# A nanobody against a Flavobacteriaceae STAS/SEC14 domain protein

A helical proline sits among exposed isoleucine, leucine and phenylalanine side chains on our target, a STAS/SEC14 domain-containing protein from Flavobacteriaceae. Acidic residues and histidines border this hydrophobic patch. The binder is a nanobody of 122 residues. Every structure and binding outcome described here is a computational prediction, not a measurement.

Target sequence: MLTPSIHTTYLKEVLLDFGKIHIYNNFMLAEINEEIVLDMEKCAQIVNISEIYFRHKNFAYITLRRNSYSVDPIIYLEVSHIKNLKAFAIVSSKETDYYNIKIEKHFLQKPLEIFQTVPEAIAWVETIL

Starting nanobody: QVQLQESGGGLVQAGGSLRLSCAASGNDFRIGFMGWYRQAPGKERELVAGISRGGYPYYADSVKGRFTISRDNAKNTVYLQMNSLKPEDTAVYYCAVAAYPLGNRYSLYLYWGQGTQVTVSS

Modelled complex:
């Protein structure tokens, strides 16, 4: 299986009312809480975190969809303008997420892929960064 | 299933205005994102404007300041007010709606209207 590269360094955890973000050197790993609707207000909080940790370097966003939540599609249109966001990865074993990515790719103008495991997602984003 | 009824296209002189409407119906769905894409001959379909259920608007750079999107959630209808129209706005405009089944809030479906022609003459 994929082994995290020597470039993967964990920095800290940021807790939000609707989930948590694990900050690594080149990516964010998000876990959103059950039954959340991820809207632009919540997205703005995540974007603010990325501005703190990735201001002058490229990064990826990885979301571990352990919980069931929904995403307002307009978020994908807005985050497509973030120049240093280079890749968007979804980690899930849920069939719904594998179906939804086809629709989500229509809105997001960044590389977007889905994986069964976090190590696979990390390996993939590292090929893009 | 979600059905879309578009209206408001037509022929207009440069500098003129048009208002597009798109009404969405579907008993077993919650309507989320609503918006418009356009496609000119020989070009790929491109986003023009979109609006979330909560009213957050998004605009392509080419239309900012000239177009205004709004929605009426009671009627599940989205409106695009197009002002200061230019010949390069000529295209078929397609209503696009993303919706969730009431019984499965996490399955996302994307529906397209039939398209309405907008022609801006110089």
């Amino acid at each position: 299986m994929l082994t995290p590269s020597i470039h993967t360094t964990y920095l800290k955890e940021v807790l939000l009312d609707f989930g948590k973000i694990h900050i690594y050197n080149n990516f964010m790993l998000a876990e959103i809480n059950e039954e959340i609707v991820l809207d632009m207000e919540k997205c703005a909080q995540i974007v603010n975190i990325s501005e703190i940790y990735f201001r002058h370097k490229n990064f990826a966003y990885i979301t571990l969809r352990r919980n069931s939540y929904s995403v307002d599609p307009i978020i994908y249109l807005e985050v497509s303008h973030i120049k240093n966001l280079k890749a968007f990865a979804i980690v899930s074993s849920k069939e719904t997420d594998y179906y939804n990515i086809k629709i989500e790719k229509h809105f997001l103008q960044k590389p977007l892929e889905i994986f069964q495991t976090v190590p696979e997602a990390i390996a993939w984003v590292e090929t893009i960064l | 299933q979600v059905q879309l009824q578009e209206s408001g296209g037509g022929l207009v002189q440069a500098g003129g205005s048009l208002r597009l409407s798109c009404a969405a119906s579907g008993n077993d769905f919650r309507i989320g994102f609503m918006g418009w894409y356009r496609q000119a001959p020989g070009k790929e379909r491109e986003l023009v404007a979109g609006i979330s259920r909560g009213g957050y608007p998004y605009y392509a750079d080419s239309v900012k300041g000239r177009f205004t999107i709004s929605r009426d959630n009671a009627k599940n209808t989205v409106y695009l007010q197009m002002n200061s129209l230019k010949p390069e706005d000529t295209a078929v405009y397609y209503c696009a709606v993303a919706a969730y089944p009431l019984g499965n809030r996490y399955s996302l479906y994307l529906y397209w209207g039939q398209g309405t022609q907008v022609t801006v003459s110089s």

Numbering is sequential along each chain and follows no antibody scheme. The proline is target P73, covered by the nanobody's F33 in CDR1. CDR2 lies along target I74 to H81, while CDR3 reaches the target loop around S70 and the helix carrying N100 and I103.

All mutations are in the nanobody. Each variant is built on, and compared with, the reference: the best design so far.

## Y58K + S107P

Y58K + S107P ranks far worse than the starting design. In CDR2, Y58 lies against target I74, L77 and E78 and hydrogen-bonds to target H81, while S107 in CDR3 only grazes target T96 and N100. The variant has no reliable pose, and either the new charge or proline's backbone restriction could be responsible.

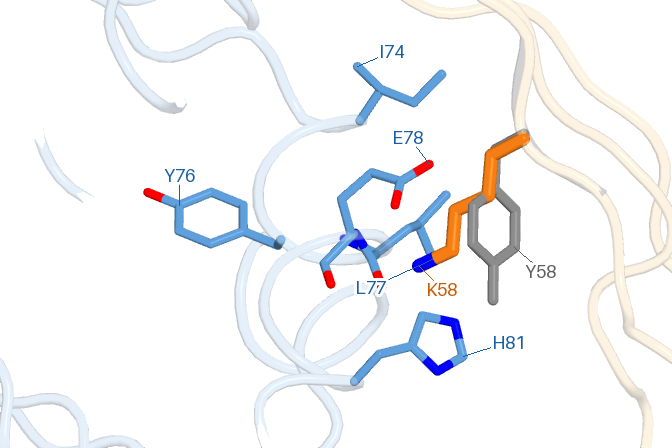
Y58K overlaid on the reference pose near target I74, L77, E78 and H81, with the old side chain gray, the new one orange and target residues blue. The close-ups each come from a single predicted structure, whose polar contacts are dashed; the text counts only contacts that most of the models share.

## Y58K

Y58K alone is predicted to bind far worse. Again no dependable pose emerges, so the lysine is enough to do the damage. Although it might seem a good partner for target E78, it plausibly brings a charge too close to hydrophobic target I74 and L77.

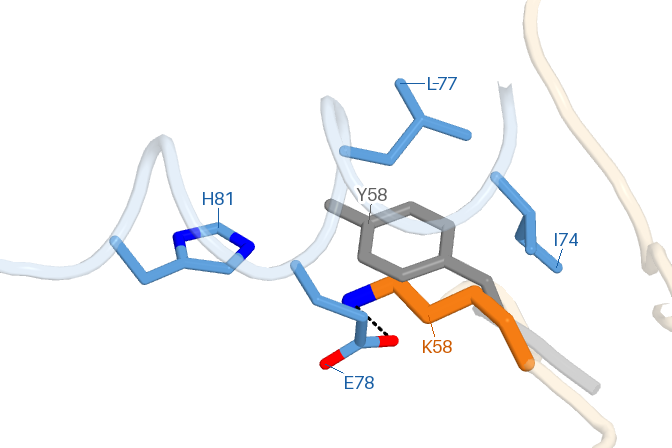
Y58K beside target I74, L77, E78 and H81.

## F33M + S107N

F33M + S107N scores far below the reference. M33 keeps the phenylalanine's contacts with target P73, L77 and F107 and adds target I74, while N107 remains as peripheral as serine. These contacts do not explain the drop. A flexible chain may fit less snugly than a flat ring, but neither mutation is isolated.

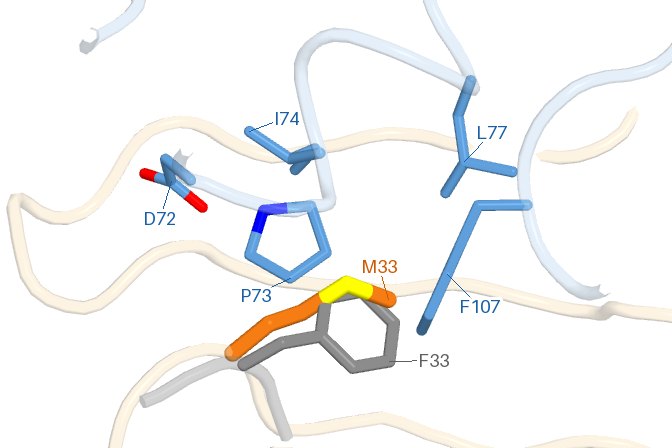
F33M among target P73, I74, L77 and F107.

## R105G

R105G outperforms the reference in silico. The CDR3 arginine only brushes target E35 and S70, and glycine has no lasting contact. The gains appear elsewhere: nanobody A98 meets target F107, and nanobody Y100 meets target S70, suggesting that the loop settles differently. R105G is carried forward.

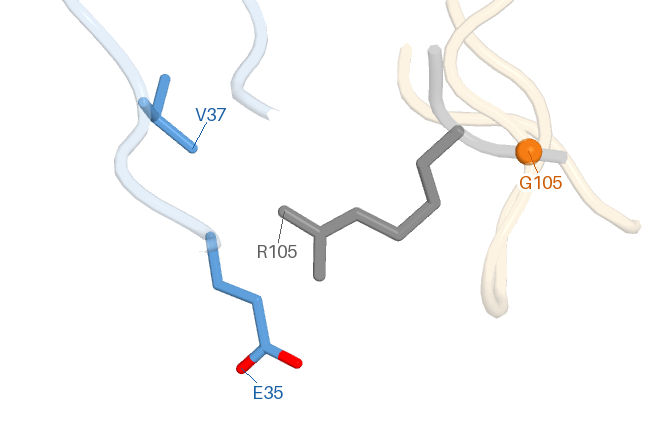
R105G near target E35 and V37.

## L108D

With L108D, predicted binding is greatly reduced. L108 in CDR3 rests on target P73 and I103, and its backbone hydrogen-bonds to target N100. The aspartate variant cannot be placed with confidence, probably because burying a carboxylate on this nonpolar surface strips away its water with little in return.

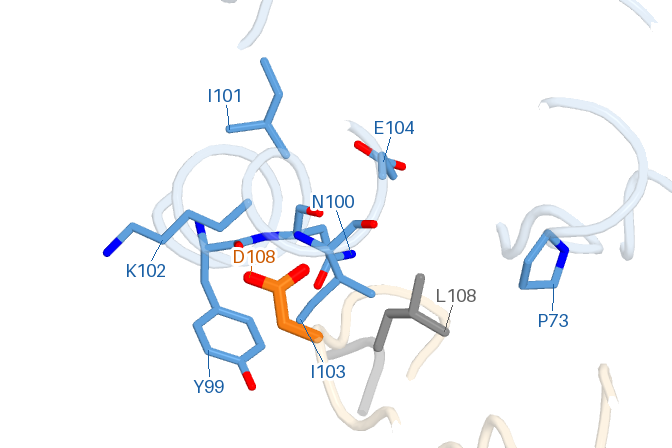
L108D overlaid on the reference pose near target P73, N100, I103 and E104.

## Y58K with G105 present

Y58K, now made on the reference carrying R105G, ranks far worse. The tyrosine's packing along target I74 to H81 again gives way to an uncertain pose. The change in CDR3 does not make room for a lysine in CDR2.

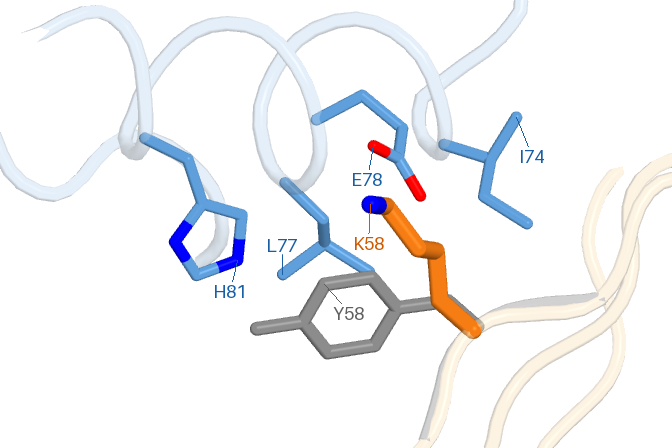
Y58K overlaid on the reference pose beside target I74, L77, E78 and H81.

## S52W + Y100S

S52W + Y100S is predicted to bind far worse. The small S52 of CDR2 sits against target I74, while Y100 of CDR3 touches target S70 and hydrogen-bonds to the backbone of target V71. No credible pose remains. Tryptophan may crowd the first site and serine may fall short of the second, but their effects cannot be separated.

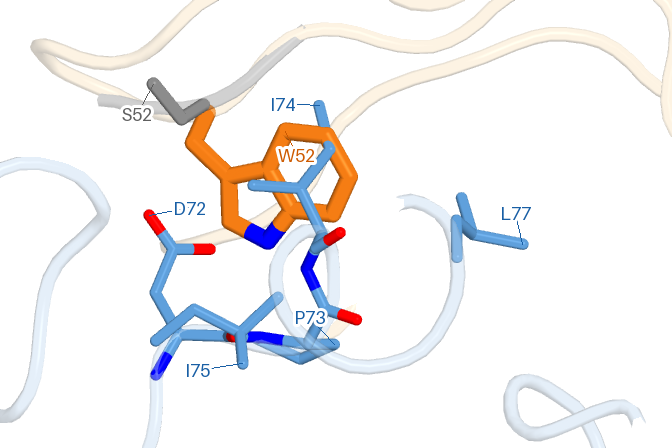
S52W overlaid on the reference pose near target D72, P73 and I74.

## S52D + S107V

S52D + S107V underperforms the reference by a wide margin in silico. Position 52 trades target I74 for a hydrogen bond to target H81, and position 107 moves from target Y99 to target E51. Nanobody Y56 and A98 lose target I74 and F107, respectively. Such different partners suggest that the whole nanobody has shifted, perhaps because aspartate is unwelcome beside target I74 and the acidic D72.

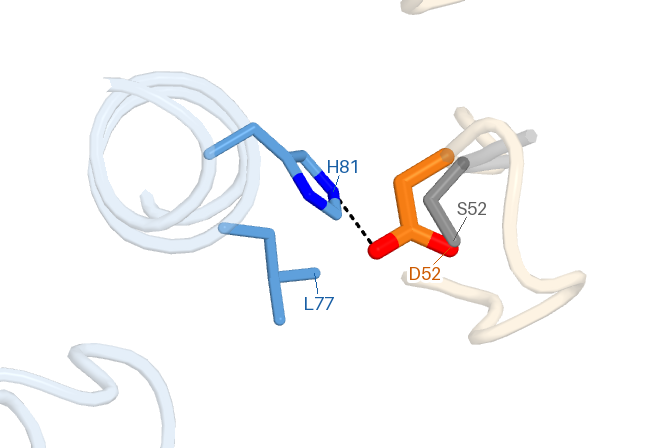
S52D near target L77 and H81, with the reference binder overlaid on the new pose.

## G32D

G32D is predicted to bind better. In CDR1, a glycine that scarcely reaches target D72 becomes an aspartate close to it, a like-charge pairing that would normally repel. Meanwhile nanobody R30 gains target V37, and nanobody Y56 loses target I74. The aspartate's own contact cannot explain the gain, which may come from a change in loop shape. G32D joins the reference.

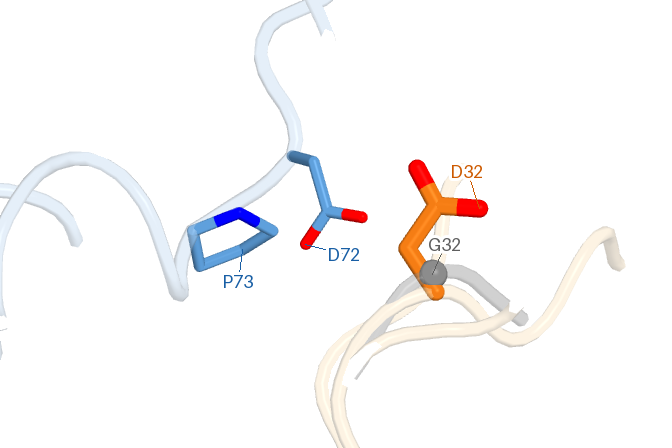
G32D beside target D72 and P73.

## D32Y + F33I

D32Y + F33I scores far below the reference. Y32 removes the like-charge pairing and lies against target V37 and D72, but I33 no longer reaches target L77. Nanobody R30 loses target V37 and its hydrogen bond to target S70, and framework Y37 loses its hydrogen bond to target H106. Either mutation could have unsettled the fit.

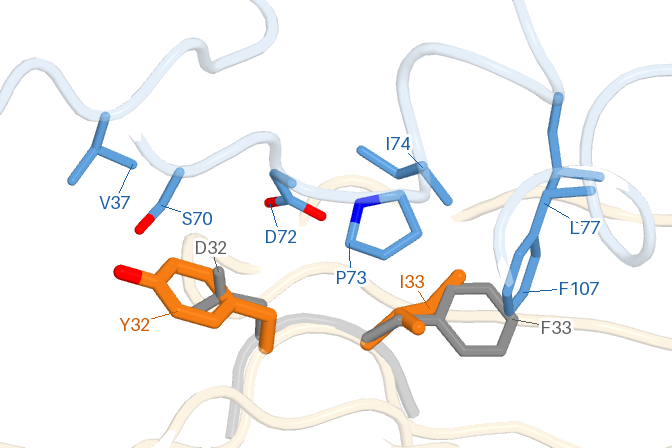
D32Y + F33I near target V37, D72, P73, L77 and F107.

## P101S + S107V

Predicted binding is improved by P101S + S107V, both in CDR3. Position 101 has no persistent target contact before or after, and valine rests on target Y99 as serine did. Nanobody Y106 exchanges target Y69 for packing and a hydrogen bond with target E35, nanobody L108 gains packing on target N100, and nanobody F33 loses target I74.

Valine may suit the aromatic surface while serine frees the loop, though neither can be credited alone. Both are kept. Valine's presence here also points to S52D as the likelier problem in the earlier pair.

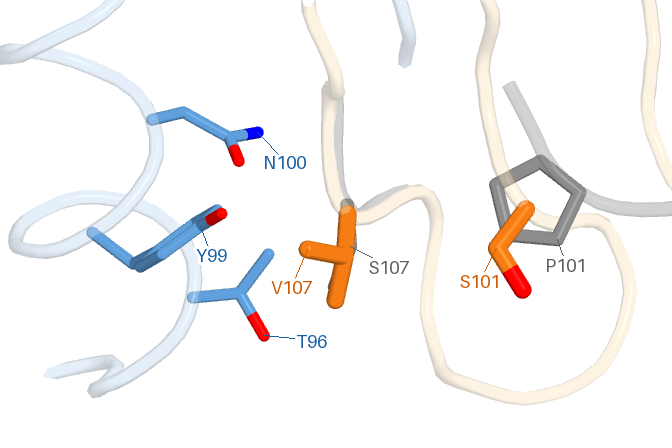
P101S + S107V near target T96, Y99 and N100.

## Y58P

Y58P ranks about level with the reference. Proline keeps target I74 but gives up target L77, E78 and the hydrogen bond to H81, while nanobody F33 regains target I74. The tyrosine's wider contacts thus appear dispensable in this background, which suggests that lysine's trouble lies more in what it introduces than in what it removes. The reference keeps Y58.

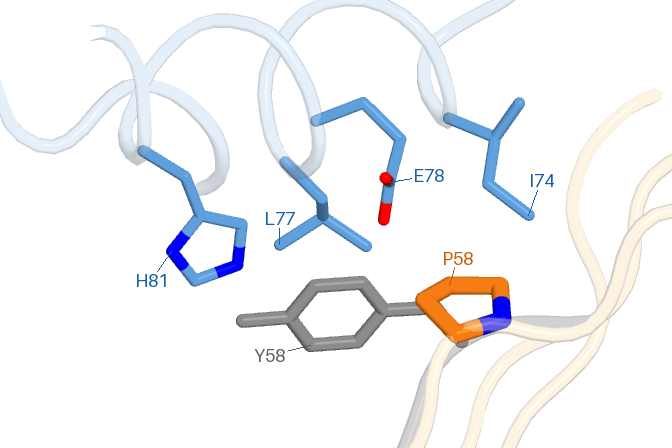
Y58P beside target I74, L77, E78 and H81.

## P57T + G105R

P57T + G105R leaves predicted binding essentially unchanged. Position 57 in CDR2 still only skims target I74 and E78, and position 105 skims target T96. Nanobody F33 and Y56 pick up target I74. Arginine returns without an evident penalty, so glycine's earlier advantage may depend on the surrounding loop, or threonine may compensate. Neither mutation is kept.

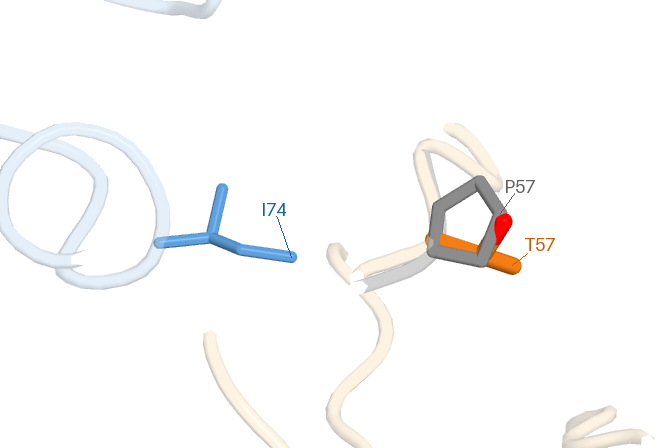
P57T beside target I74.

## L108W

L108W ranks worse than the reference. Tryptophan keeps the backbone hydrogen bond to target N100 and spreads across target P73, Y76, I103, E104 and F107. However, nanobody F33 loses target L77 and nanobody R30 loses target V37, even as nanobody F33 and Y56 gain target I74. The bulky ring seems to win its contacts by displacing CDR1.

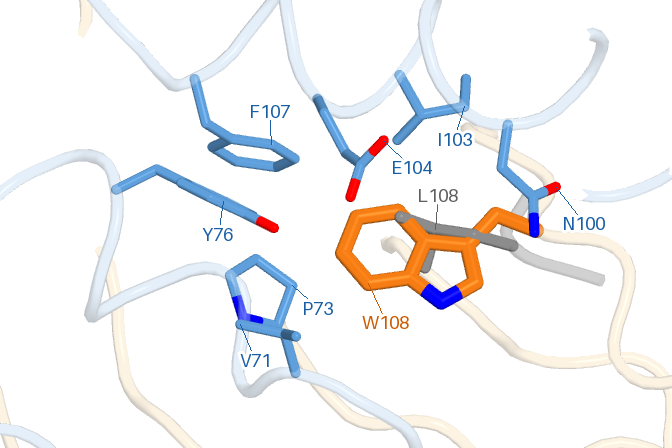
L108W among target P73, Y76, N100, I103, E104 and F107.

## S52G

S52G scores about the same as the reference. Glycine gives up most of serine's contact with target I74, but nanobody F33 gains that residue, nanobody D32 settles against target D72, and the backbone of nanobody R53 hydrogen-bonds to it. Smallness may matter more here than the hydroxyl. S52 stays.

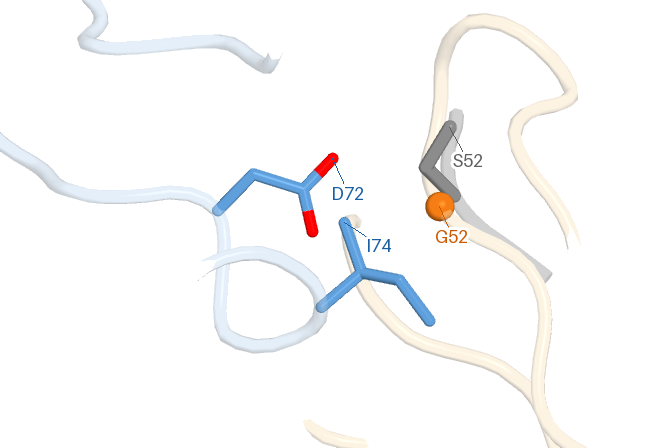
S52G near target D72 and I74.

## F33H + I51G

Predicted binding is reduced with F33H + I51G. Histidine keeps target P73 and F107 but misses target L77, and nanobody D32 moves away from target D72. Position 51 in CDR2 hardly meets target I74 in either form. A smaller, more polar ring may cover the patch poorly, or losing isoleucine may loosen the nanobody's own packing.

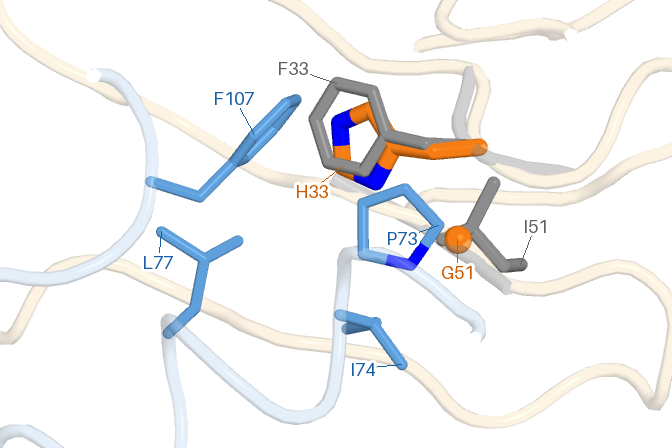
F33H + I51G near target P73, I74, L77 and F107.

## G105P

G105P performs on a par with the reference in silico. Both residues sit at the margin, near target T96. Nanobody Y106 swaps its packing and hydrogen bond with target E35 for contact with target Y69, apparently an even trade. The loop seems not to need glycine's flexibility, but the reference is unchanged.

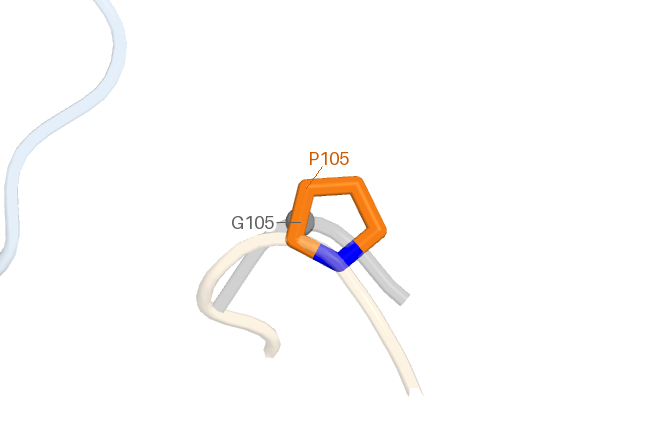
G105P, with no target residue close enough to be drawn.

## S52R + L108F

S52R + L108F is predicted to bind far worse. In the reference, S52 touches target I74 and L108 sits on target N100 and I103. With both enlarged, no trustworthy pose is found. Crowding is plausible at either site, and the pair does not show which matters more.

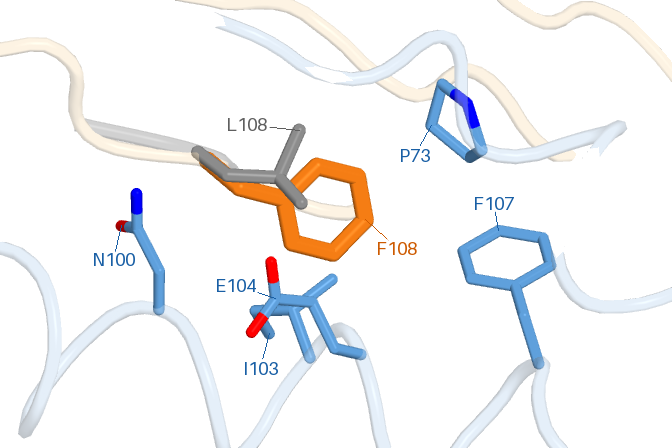
L108F overlaid on the reference pose near target P73, N100, I103 and F107.

## What the target wants from a binder

The best design overall carries G32D + P101S + R105G + S107V. It ranks far better than the start and has a confidently predicted interface.

Final nanobody: QVQLQESGGGLVQAGGSLRLSCAASGNDFRIDFMGWYRQAPGKERELVAGISRGGYPYYADSVKGRFTISRDNAKNTVYLQMNSLKPEDTAVYYCAVAAYSLGNGYVLYLYWGQGTQVTVSS

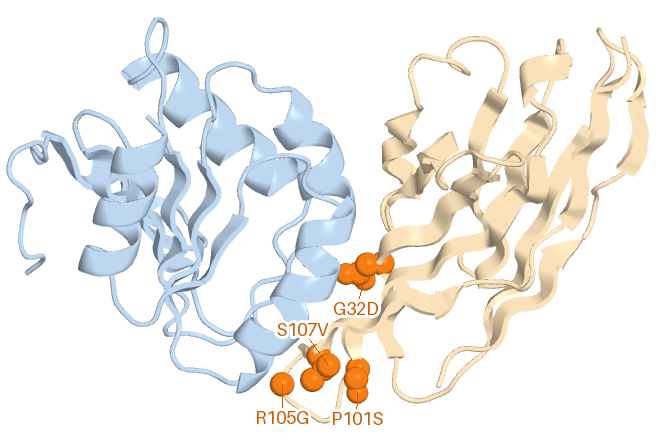
The final complex, with the target pale blue, the nanobody pale orange and side chains that differ from the start as orange spheres.

The predictions favor well-fitted hydrophobic side chains at the center: phenylalanine at nanobody position 33 over target P73, L77 and F107, and leucine at 108 against target I103, with its backbone bonded to target N100. The evidence for phenylalanine is less direct, since its replacements all came with another mutation. Around target I74, they favor a small, neutral residue at nanobody position 52 and tyrosine or proline at 58.

The modelled rim relies largely on nanobody aromatics: Y56 bonds to target E78, Y100 to the target V71 backbone and Y106 to target E35, while framework Y37 and W112 join L110 around target H106. Most of these are never varied. The gains accompany mutations at the edges of CDR1 and CDR3, including aspartate at 32 and valine at 107 paired with serine at 101, while position 105 is tolerant in the later designs.

The predictions argue against lysine at 58, against aspartate or tryptophan at 108 and, less certainly, against charge or bulk at 52. They favor keeping the hydrophobic center uncharged and uncrowded while adjusting the loops around it.